Side-chain substitutions in a minibinder against a Klebsiella Ead/Ea22-like protein

The target came from a Klebsiella protein of the Ead/Ea22-like family and had this sequence: MTDITELAQRMKAAAVRAKTATEEYASGHMSVSVCFAECEEFNRLTDGPDNIIALVEALEKAQQHIAKLESRTVNVKLPTTIEPTAFSPWVAKAFYQFHKDTVKSCFAVFSDACAAAGIKVEAE

The starting design was an 85-residue minibinder: SELEKLLNFFEKQLKINEDFAKAVLEAIKKSNSAEDIKEYAQIHRQHAGLSGSLYTLLDEKLAKKFKKLAEKYAKLIEKEIKKKQ

Predicted starting complex, target first:
Amino acid sequence: MTDITELAQRMKAAAVRAKTATEEYASGHMSVSVCFAECEEFNRLTDGPDNIIALVEALEKAQQHIAKLESRTVNVKLPTTIEPTAFSPWVAKAFYQFHKDTVKSCFAVFSDACAAAGIKVEAE
Amino acid sequence: SELEKLLNFFEKQLKINEDFAKAVLEAIKKSNSAEDIKEYAQIHRQHAGLSGSLYTLLDEKLAKKFKKLAEKYAKLIEKEIKKKQ
């Protein structure tokens, strides 16, 4: 499990060291024998395909996990509201209005709090 | 915090929801119309169901409090309707 993290750290350190040595050699500030020695660990780690495949697969897996985390959406199921008729008593119309206002207010408060946390709320 | 504000809002909403359930129950008690009583009972069921869904998303403790409250008034409403039959 921690082996891929250790491999990545070793590969990066070896790659940086090899890059630095190659640049120093190209600019005339390092002998070819010293440059070869500085590149040796990198060459060993990249001698076959296995380490490169392992790192690429770990990167792909990590990118998939990030995409899942970034798609934070909460779906709220809101049942169909039964509406009053023209013949409903005024008390029933008042109760329906209170219900509608309460649901709207509670959903807005919930949705605003989620938005502040980076969570998108969708009503179904 | 934003979460604390949210929880406080829904905690206060419990009292408001109880007062609503009481008002619905009183309307049922005062009515002689079977059709009106049916409509009042439906309003309570609708409100309890929708509000309960929101509480369940928010907090398990608050959701339990709301469910207990809604069931209490559903039973009181049902009992009152039986008296009128």
């Amino acid at each position: 499990m921690t082996d891929i993290t250790e491999l990545a750290q070793r590969m990066k350190a070896a790659a940086v060291r090899a890059k630095t040595a190659t640049e120093e050699y190209a600019s005339g500030h390092m002998s070819v024998s010293v440059c070869f020695a500085e590149c040796e660990e990198f060459n060993r780690l990249t001698d076959g395909p296995d380490n490169i495949i392992a790192l690429v697969e770990a990167l792909e897996k990590a990118q998939q996990h990030i995409a899942k985390l970034e798609s934070r959406t909460v779906n709220v199921k809101l049942p169909t509201t039964i509406e009053p008729t023209a013949f409903s008593p005024w008390v029933a119309k008042a109760f329906y209005q209170f219900h509608k206002d309460t649901v709207k207010s509670c959903f807005a408060v919930f949705s605003d709090a989620c938005a502040a946390a980076g969570i998108k709320v969708e009503a179904e | 915090s934003e979460l604390e504000k949210l929880l406080n809002f829904f905690e206060k909403q419990l009292k408001i929801n109880e007062d609503f359930a009481k008002a619905v129950l009183e309307a049922i008690k005062k009515s002689n119309s079977a059709e009106d009583i049916k409509e009042y009972a439906q309003i309570h069921r609708q409100h309890a169901g929708l509000s309960g869904s929101l509480y369940t998303l928010l907090d398990e403790k608050l959701a339990k409090k709301f469910k207990k409250l809604a069931e209490k008034y559903a039973k009181l409403i049902e009992k009152e309707i039986k008296k009128k039959q």

Every structure and outcome described here was computed, and none was checked at the bench.

The site ran along a largely helical stretch of the target, from V91 to A116, and took in the strand and loop residues from V76 to P89. Much of it was nonpolar. The binder's first helix lay against target F95, F98, C106 and V109, while its second reached both the helical stretch and the loop, with hydrogen bonds to target S88, H99 and the backbone of I82. Each mutant was made from the running best and compared with it, beginning with the starting design.

1. We begin with F to G at position 20, in the binder's first helix, where the ring had rested against target F95 and F98. The mutant's predicted affinity for the target decreased. It could not be placed on the target with confidence, so its contacts were unknown. Glycine probably both removed the aromatic packing and loosened the helix.

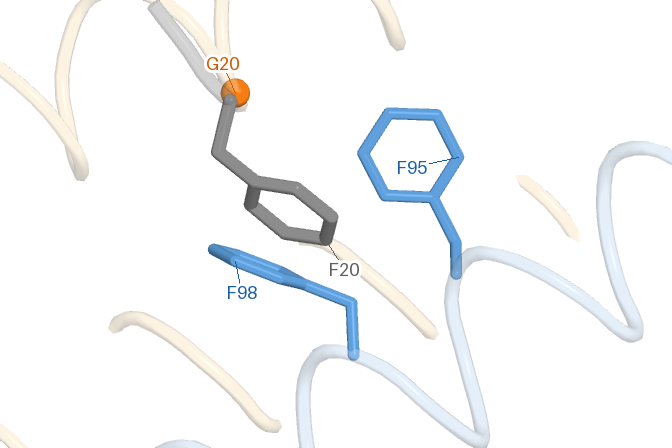
F to G at binder position 20, with the old side chain in gray, the new residue in orange, and target F95 and F98 in blue. These views use one predicted model apiece and draw its polar contacts as dashes; the text goes by what most predictions agree on, which may be fewer bonds.

2. In the second helix, I to P at position 43 replaced a side chain that touched target A92 and F95. With this proline in the binder, affinity was predicted to fall sharply. No reliable bound arrangement emerged. Proline lacks the amide hydrogen that a helix uses for backbone bonding, so it may have distorted the helix in the middle of its binding face.

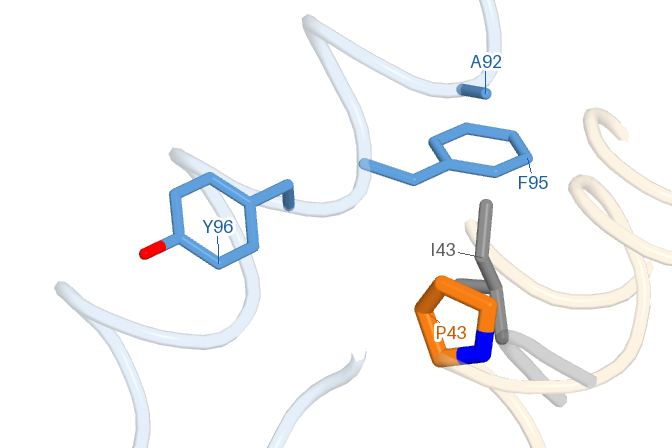
I to P at binder position 43, beside target A92, F95 and Y96.

3. The substitution F to D at position 20 again concerned the ring lying against target F95 and F98. It likely disfavored complex formation, and by a wide margin. The binder's placement was uncertain. Like glycine, aspartate gave up the ring, but it also brought a charge that would be costly to bury among phenylalanines, which may explain the larger drop.

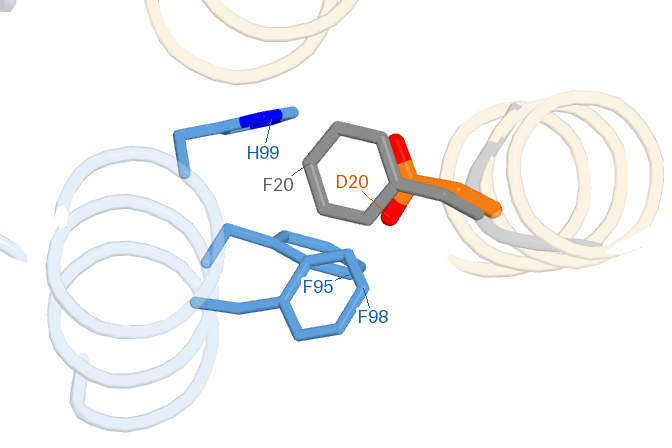
F to D at binder position 20, near target F95, F98 and H99.

4. Next came Q to Y at position 13, where the first helix's glutamine met target C106. This mutant's computed affinity decreased. There was no trustworthy complex to inspect, though one plausible reading was that a rigid, bulky ring did not fit where the slimmer glutamine had.

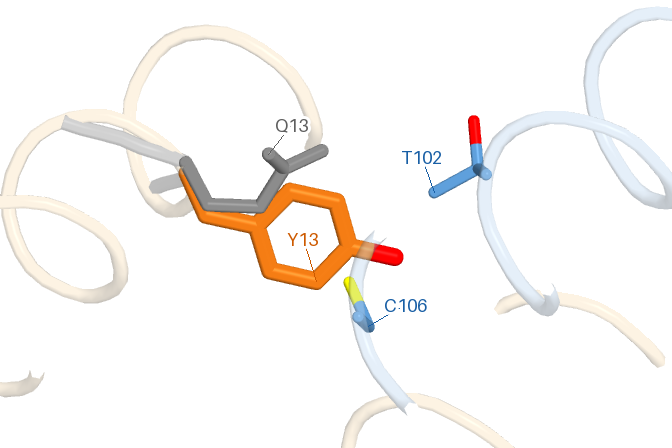
Q to Y at binder position 13, with target T102 and C106.

5. With Y to K at position 40, the change fell on a second-helix tyrosine spread across target P89, V91, A92 and F95. A binder carrying this lysine was expected to lose a great deal of affinity. How it would sit on the target remained unclear. A flexible, charged chain was presumably a poor replacement for a broad ring on this nonpolar patch.

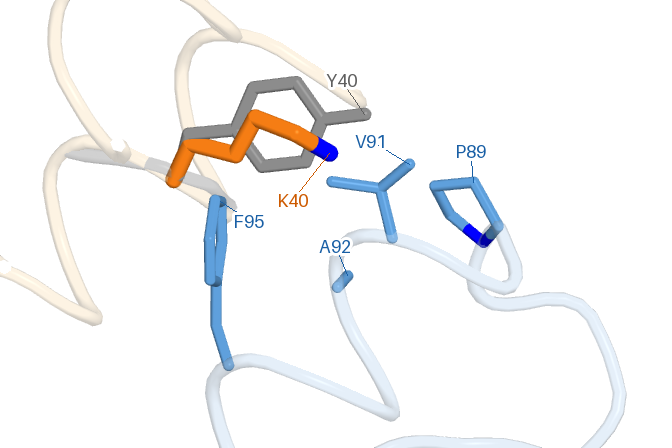
Y to K at binder position 40, with the mutant laid onto the earlier design's pose beside target P89, V91, A92 and F95.

6. In the first helix, A to S at position 27 added a hydroxyl to a small side chain touching target F95. This likely left complex formation unaffected, and the running best kept its alanine. Serine still met F95, which suggested that either small residue could be accommodated.

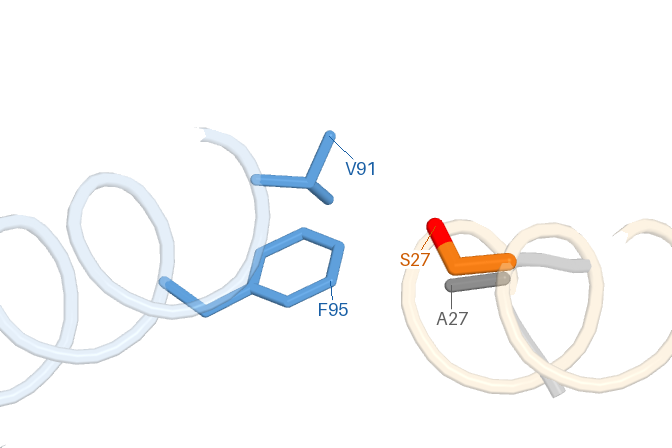
A to S at binder position 27, near target V91 and F95.

7. The substitution Y to V at position 40 exchanged the ring over target P89, V91, A92 and F95 for a short, branched group. The mutant's predicted affinity decreased. Valine held on to A92 and F95 but no longer reached P89 or V91. Staying nonpolar probably made it less damaging than lysine, although it could not match tyrosine's coverage.

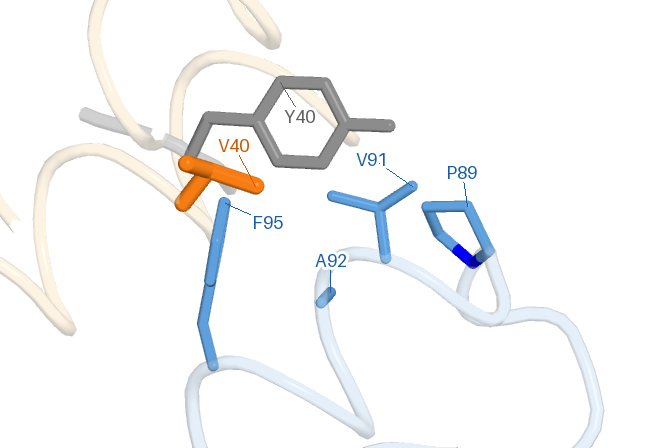
Y to V at binder position 40, with target P89, V91, A92 and F95.

8. Farther along the second helix, L to V at position 58 shortened a residue that had no consistent contact with the target. The substitution likely favored complex formation, and this mutant became the running best. Valine now touched target F110. Since the shorter side chain made the contact, it may have let this end of the helix settle closer to the target.

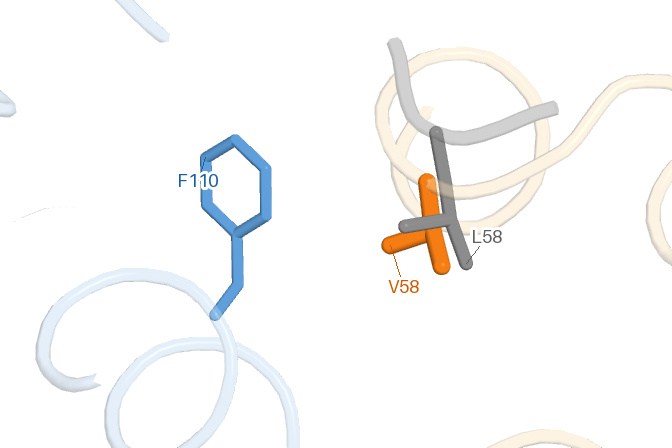
L to V at binder position 58, beside target F110.

9. On that V58 background came G to E at position 49, a second-helix residue that did not steadily engage the target. With glutamate there, affinity was predicted to hold steady, and the substitution was not kept. Glutamate made no lasting contact either. It generally suits a helix better than glycine does, but no such benefit showed here.

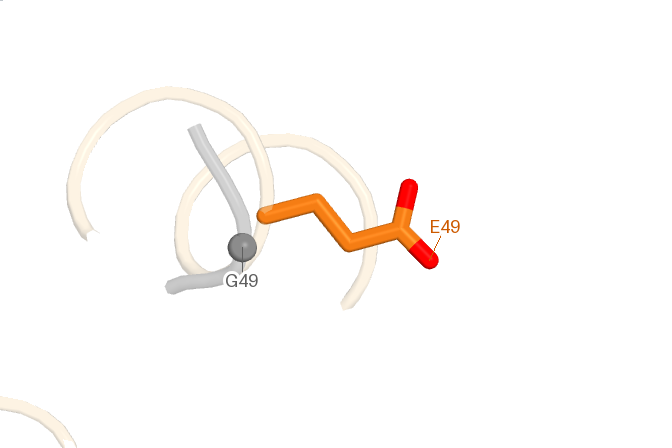
G to E at binder position 49, with no target residue close enough to be drawn.

10. Back in the first helix, V to I at position 24 enlarged a side chain leaning on target F95. This likely made little difference to complex formation, so valine stayed. Isoleucine kept the F95 contact, and binder F20 additionally met target H99. There was apparently room for another carbon, but little to gain from it.

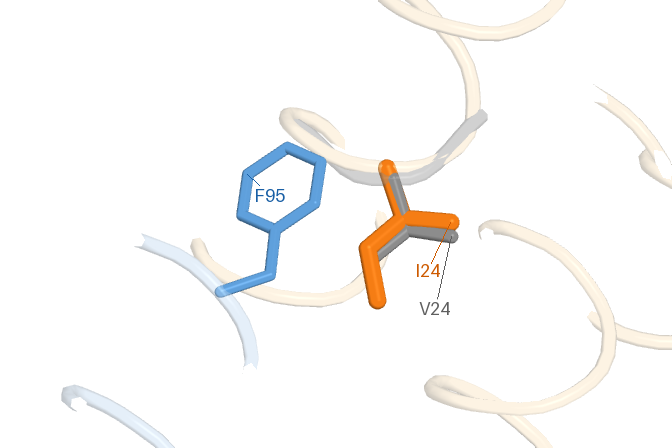
V to I at binder position 24, next to target F95.

11. The substitution S to I at position 53 replaced a small, polar residue of the second helix that had no regular partner on the target. The mutant's predicted affinity increased, and I53 joined V58 in the running best. Isoleucine reached P79 in the target's loop. The likely benefit was that it covered the nonpolar proline ring, something serine was too short and too polar to do well.

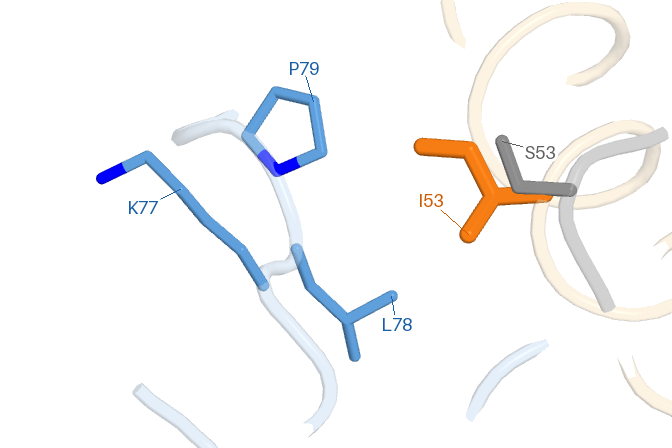
S to I at binder position 53, with target K77, L78 and P79.

12. Close by, S to L at position 51 changed another serine that lacked a persistent target contact. A binder carrying this leucine was expected to keep about the same affinity, and the running best was unchanged. Leucine lay against target T102 and C106, while binder L54 lost touch with target F107. The gain and the loss may have cancelled.

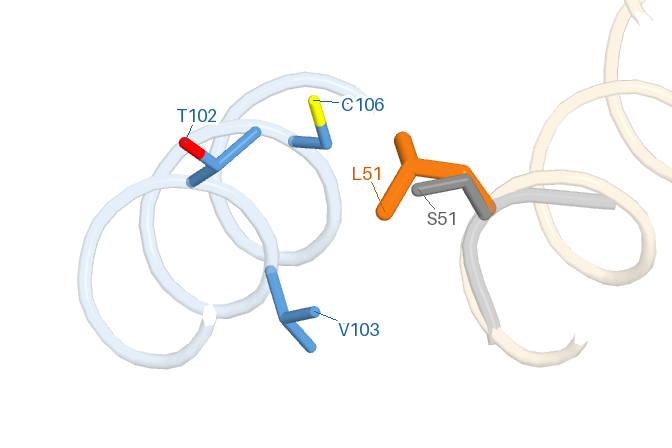
S to L at binder position 51, near target T102, V103 and C106.

13. Then L to A at position 50 trimmed a second-helix side chain nestled among target L78, P79, H99 and V103. This likely favored complex formation, and A50 was carried forward with I53 and V58. Alanine retained only the contact with V103, but binder I53 and L54 both now reached target L78. Leucine may have acted as a wedge, touching much of the target itself while holding its neighbors away.

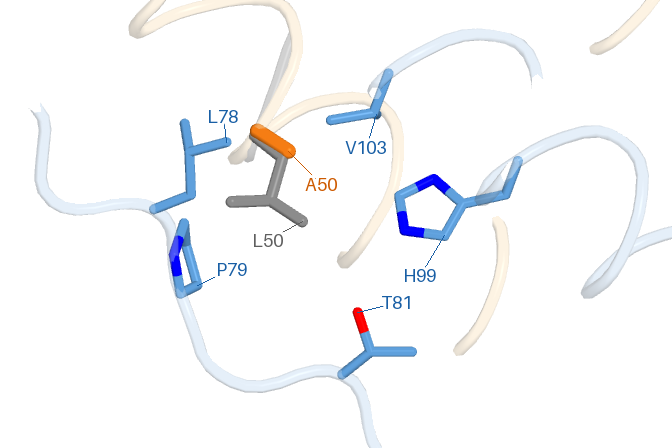
L to A at binder position 50, among target L78, P79, T81, H99 and V103.

14. The substitution A to S at position 27 recurred on this newer background, where alanine still touched target F95. With serine in place, computed affinity held steady, and alanine was retained. Serine again preserved the F95 contact, so the changes in the second helix did not seem to have altered what this position tolerated.

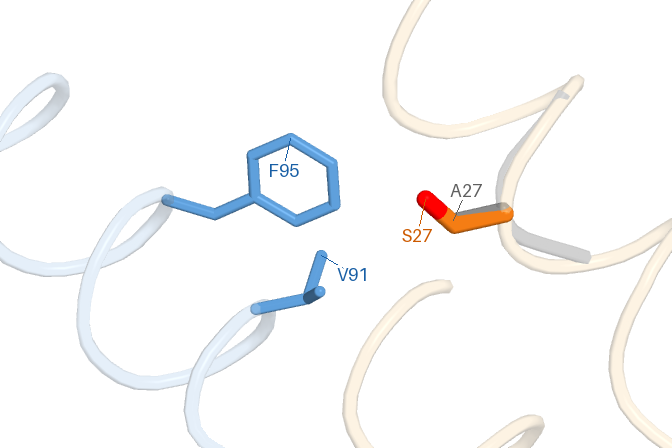
A to S at binder position 27, alongside target V91 and F95.

15. In the second helix, E to Y at position 39 replaced a glutamate that hydrogen-bonded to target S88 and rested on target A92. This likely left complex formation much as it was, and it was not carried forward. Tyrosine traded the S88 bond for one to the backbone of target I82, and touched target I82, E83, P84 and A92. Binder I43 gained target H99 but lost A92, and binder Q46 gained a hydrogen bond to the backbone of target T80. Meanwhile binder Y40 lost target P89, and binder I53 lost target P79. The interface seemed to have exchanged one set of contacts for another of similar worth.

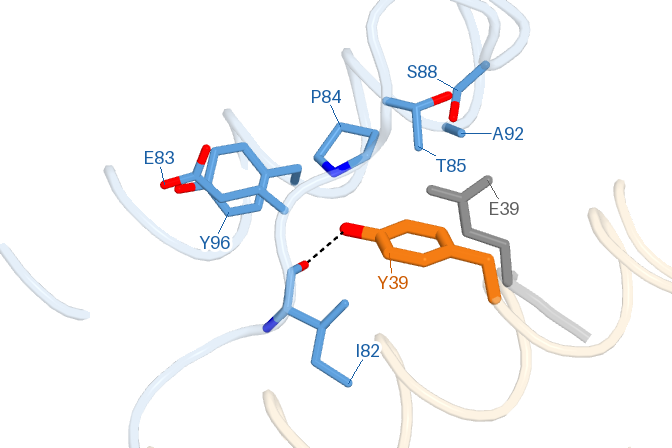
E to Y at binder position 39, with target residues including I82, E83, P84, S88 and A92.

16. With A to V at position 50, a residue touching only target V103 became larger and branched. The mutant's predicted affinity was maintained, and the running best kept alanine. Valine reached target L78, P79, H99 and V103, as leucine had, while binder L54 gained target V103 and lost C106 and F107. Since valine matched alanine and leucine had not, the partners of position 50 could not alone explain the ranking. Leucine's greater length was a plausible cause.

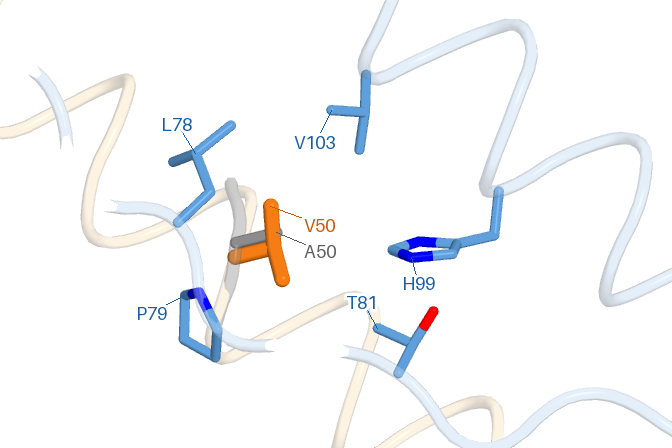
A to V at binder position 50, among target L78, P79, T81, H99 and V103.

17. At the start of the first helix, E to Q at position 2 removed the charge from a side chain that touched target A116 in the running best. With glutamine there, affinity was expected to stay about level, so glutamate remained. Glutamine made the same contact, suggesting that the charge mattered little at this edge of the site.

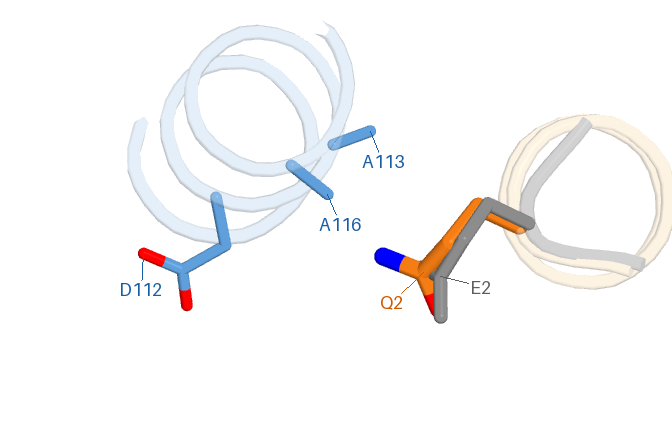
E to Q at binder position 2, near target D112, A113 and A116.

The best design overall was mutant 13, which combined L to A at position 50, S to I at position 53 and L to V at position 58. It ranked far above the starting design, and its interface was predicted with confidence.

Its sequence was: SELEKLLNFFEKQLKINEDFAKAVLEAIKKSNSAEDIKEYAQIHRQHAGASGILYTLVDEKLAKKFKKLAEKYAKLIEKEIKKKQ

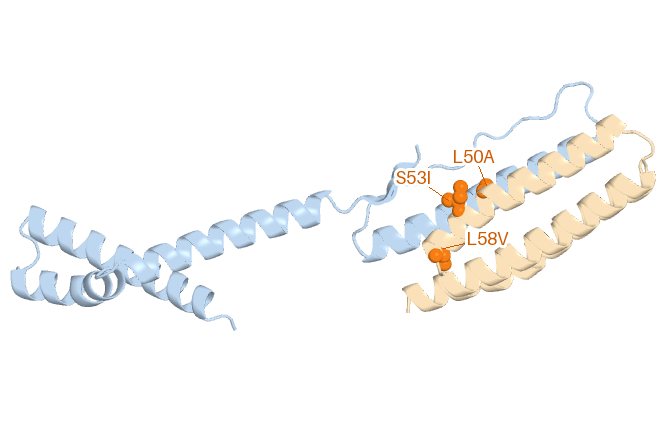
The whole final complex, with the target in pale blue, the binder in pale orange and the side chains that differ from the start as orange spheres.

What, then, did this target want from a binder? The predictions favored aromatic rings at binder position 20, against target F95 and F98, and at position 40, across target P89, V91, A92 and F95. Beside them they favored isoleucine over proline at binder position 43, probably in part to keep the helix intact. The best design also retained hydrogen bonds from binder H47 to target H99 and from binder Q46 to the backbone of target I82, although neither binder residue was varied.

Farther along the second helix, the predictions favored nonpolar side chains of well-matched size: alanine or valine at position 50, isoleucine at 53 to reach target L78 and P79, and valine at 58 beside target F110. They were indifferent to the substitutions tried at binder positions 2, 24, 27, 39, 49 and 51, even where these added contacts. They argued against glycine or aspartate at position 20, lysine or valine at 40, proline at 43, tyrosine at 13 and leucine at 50 or 58. The steepest predicted losses came from putting a charge in place of an interface ring, or a proline into the binding face of a helix.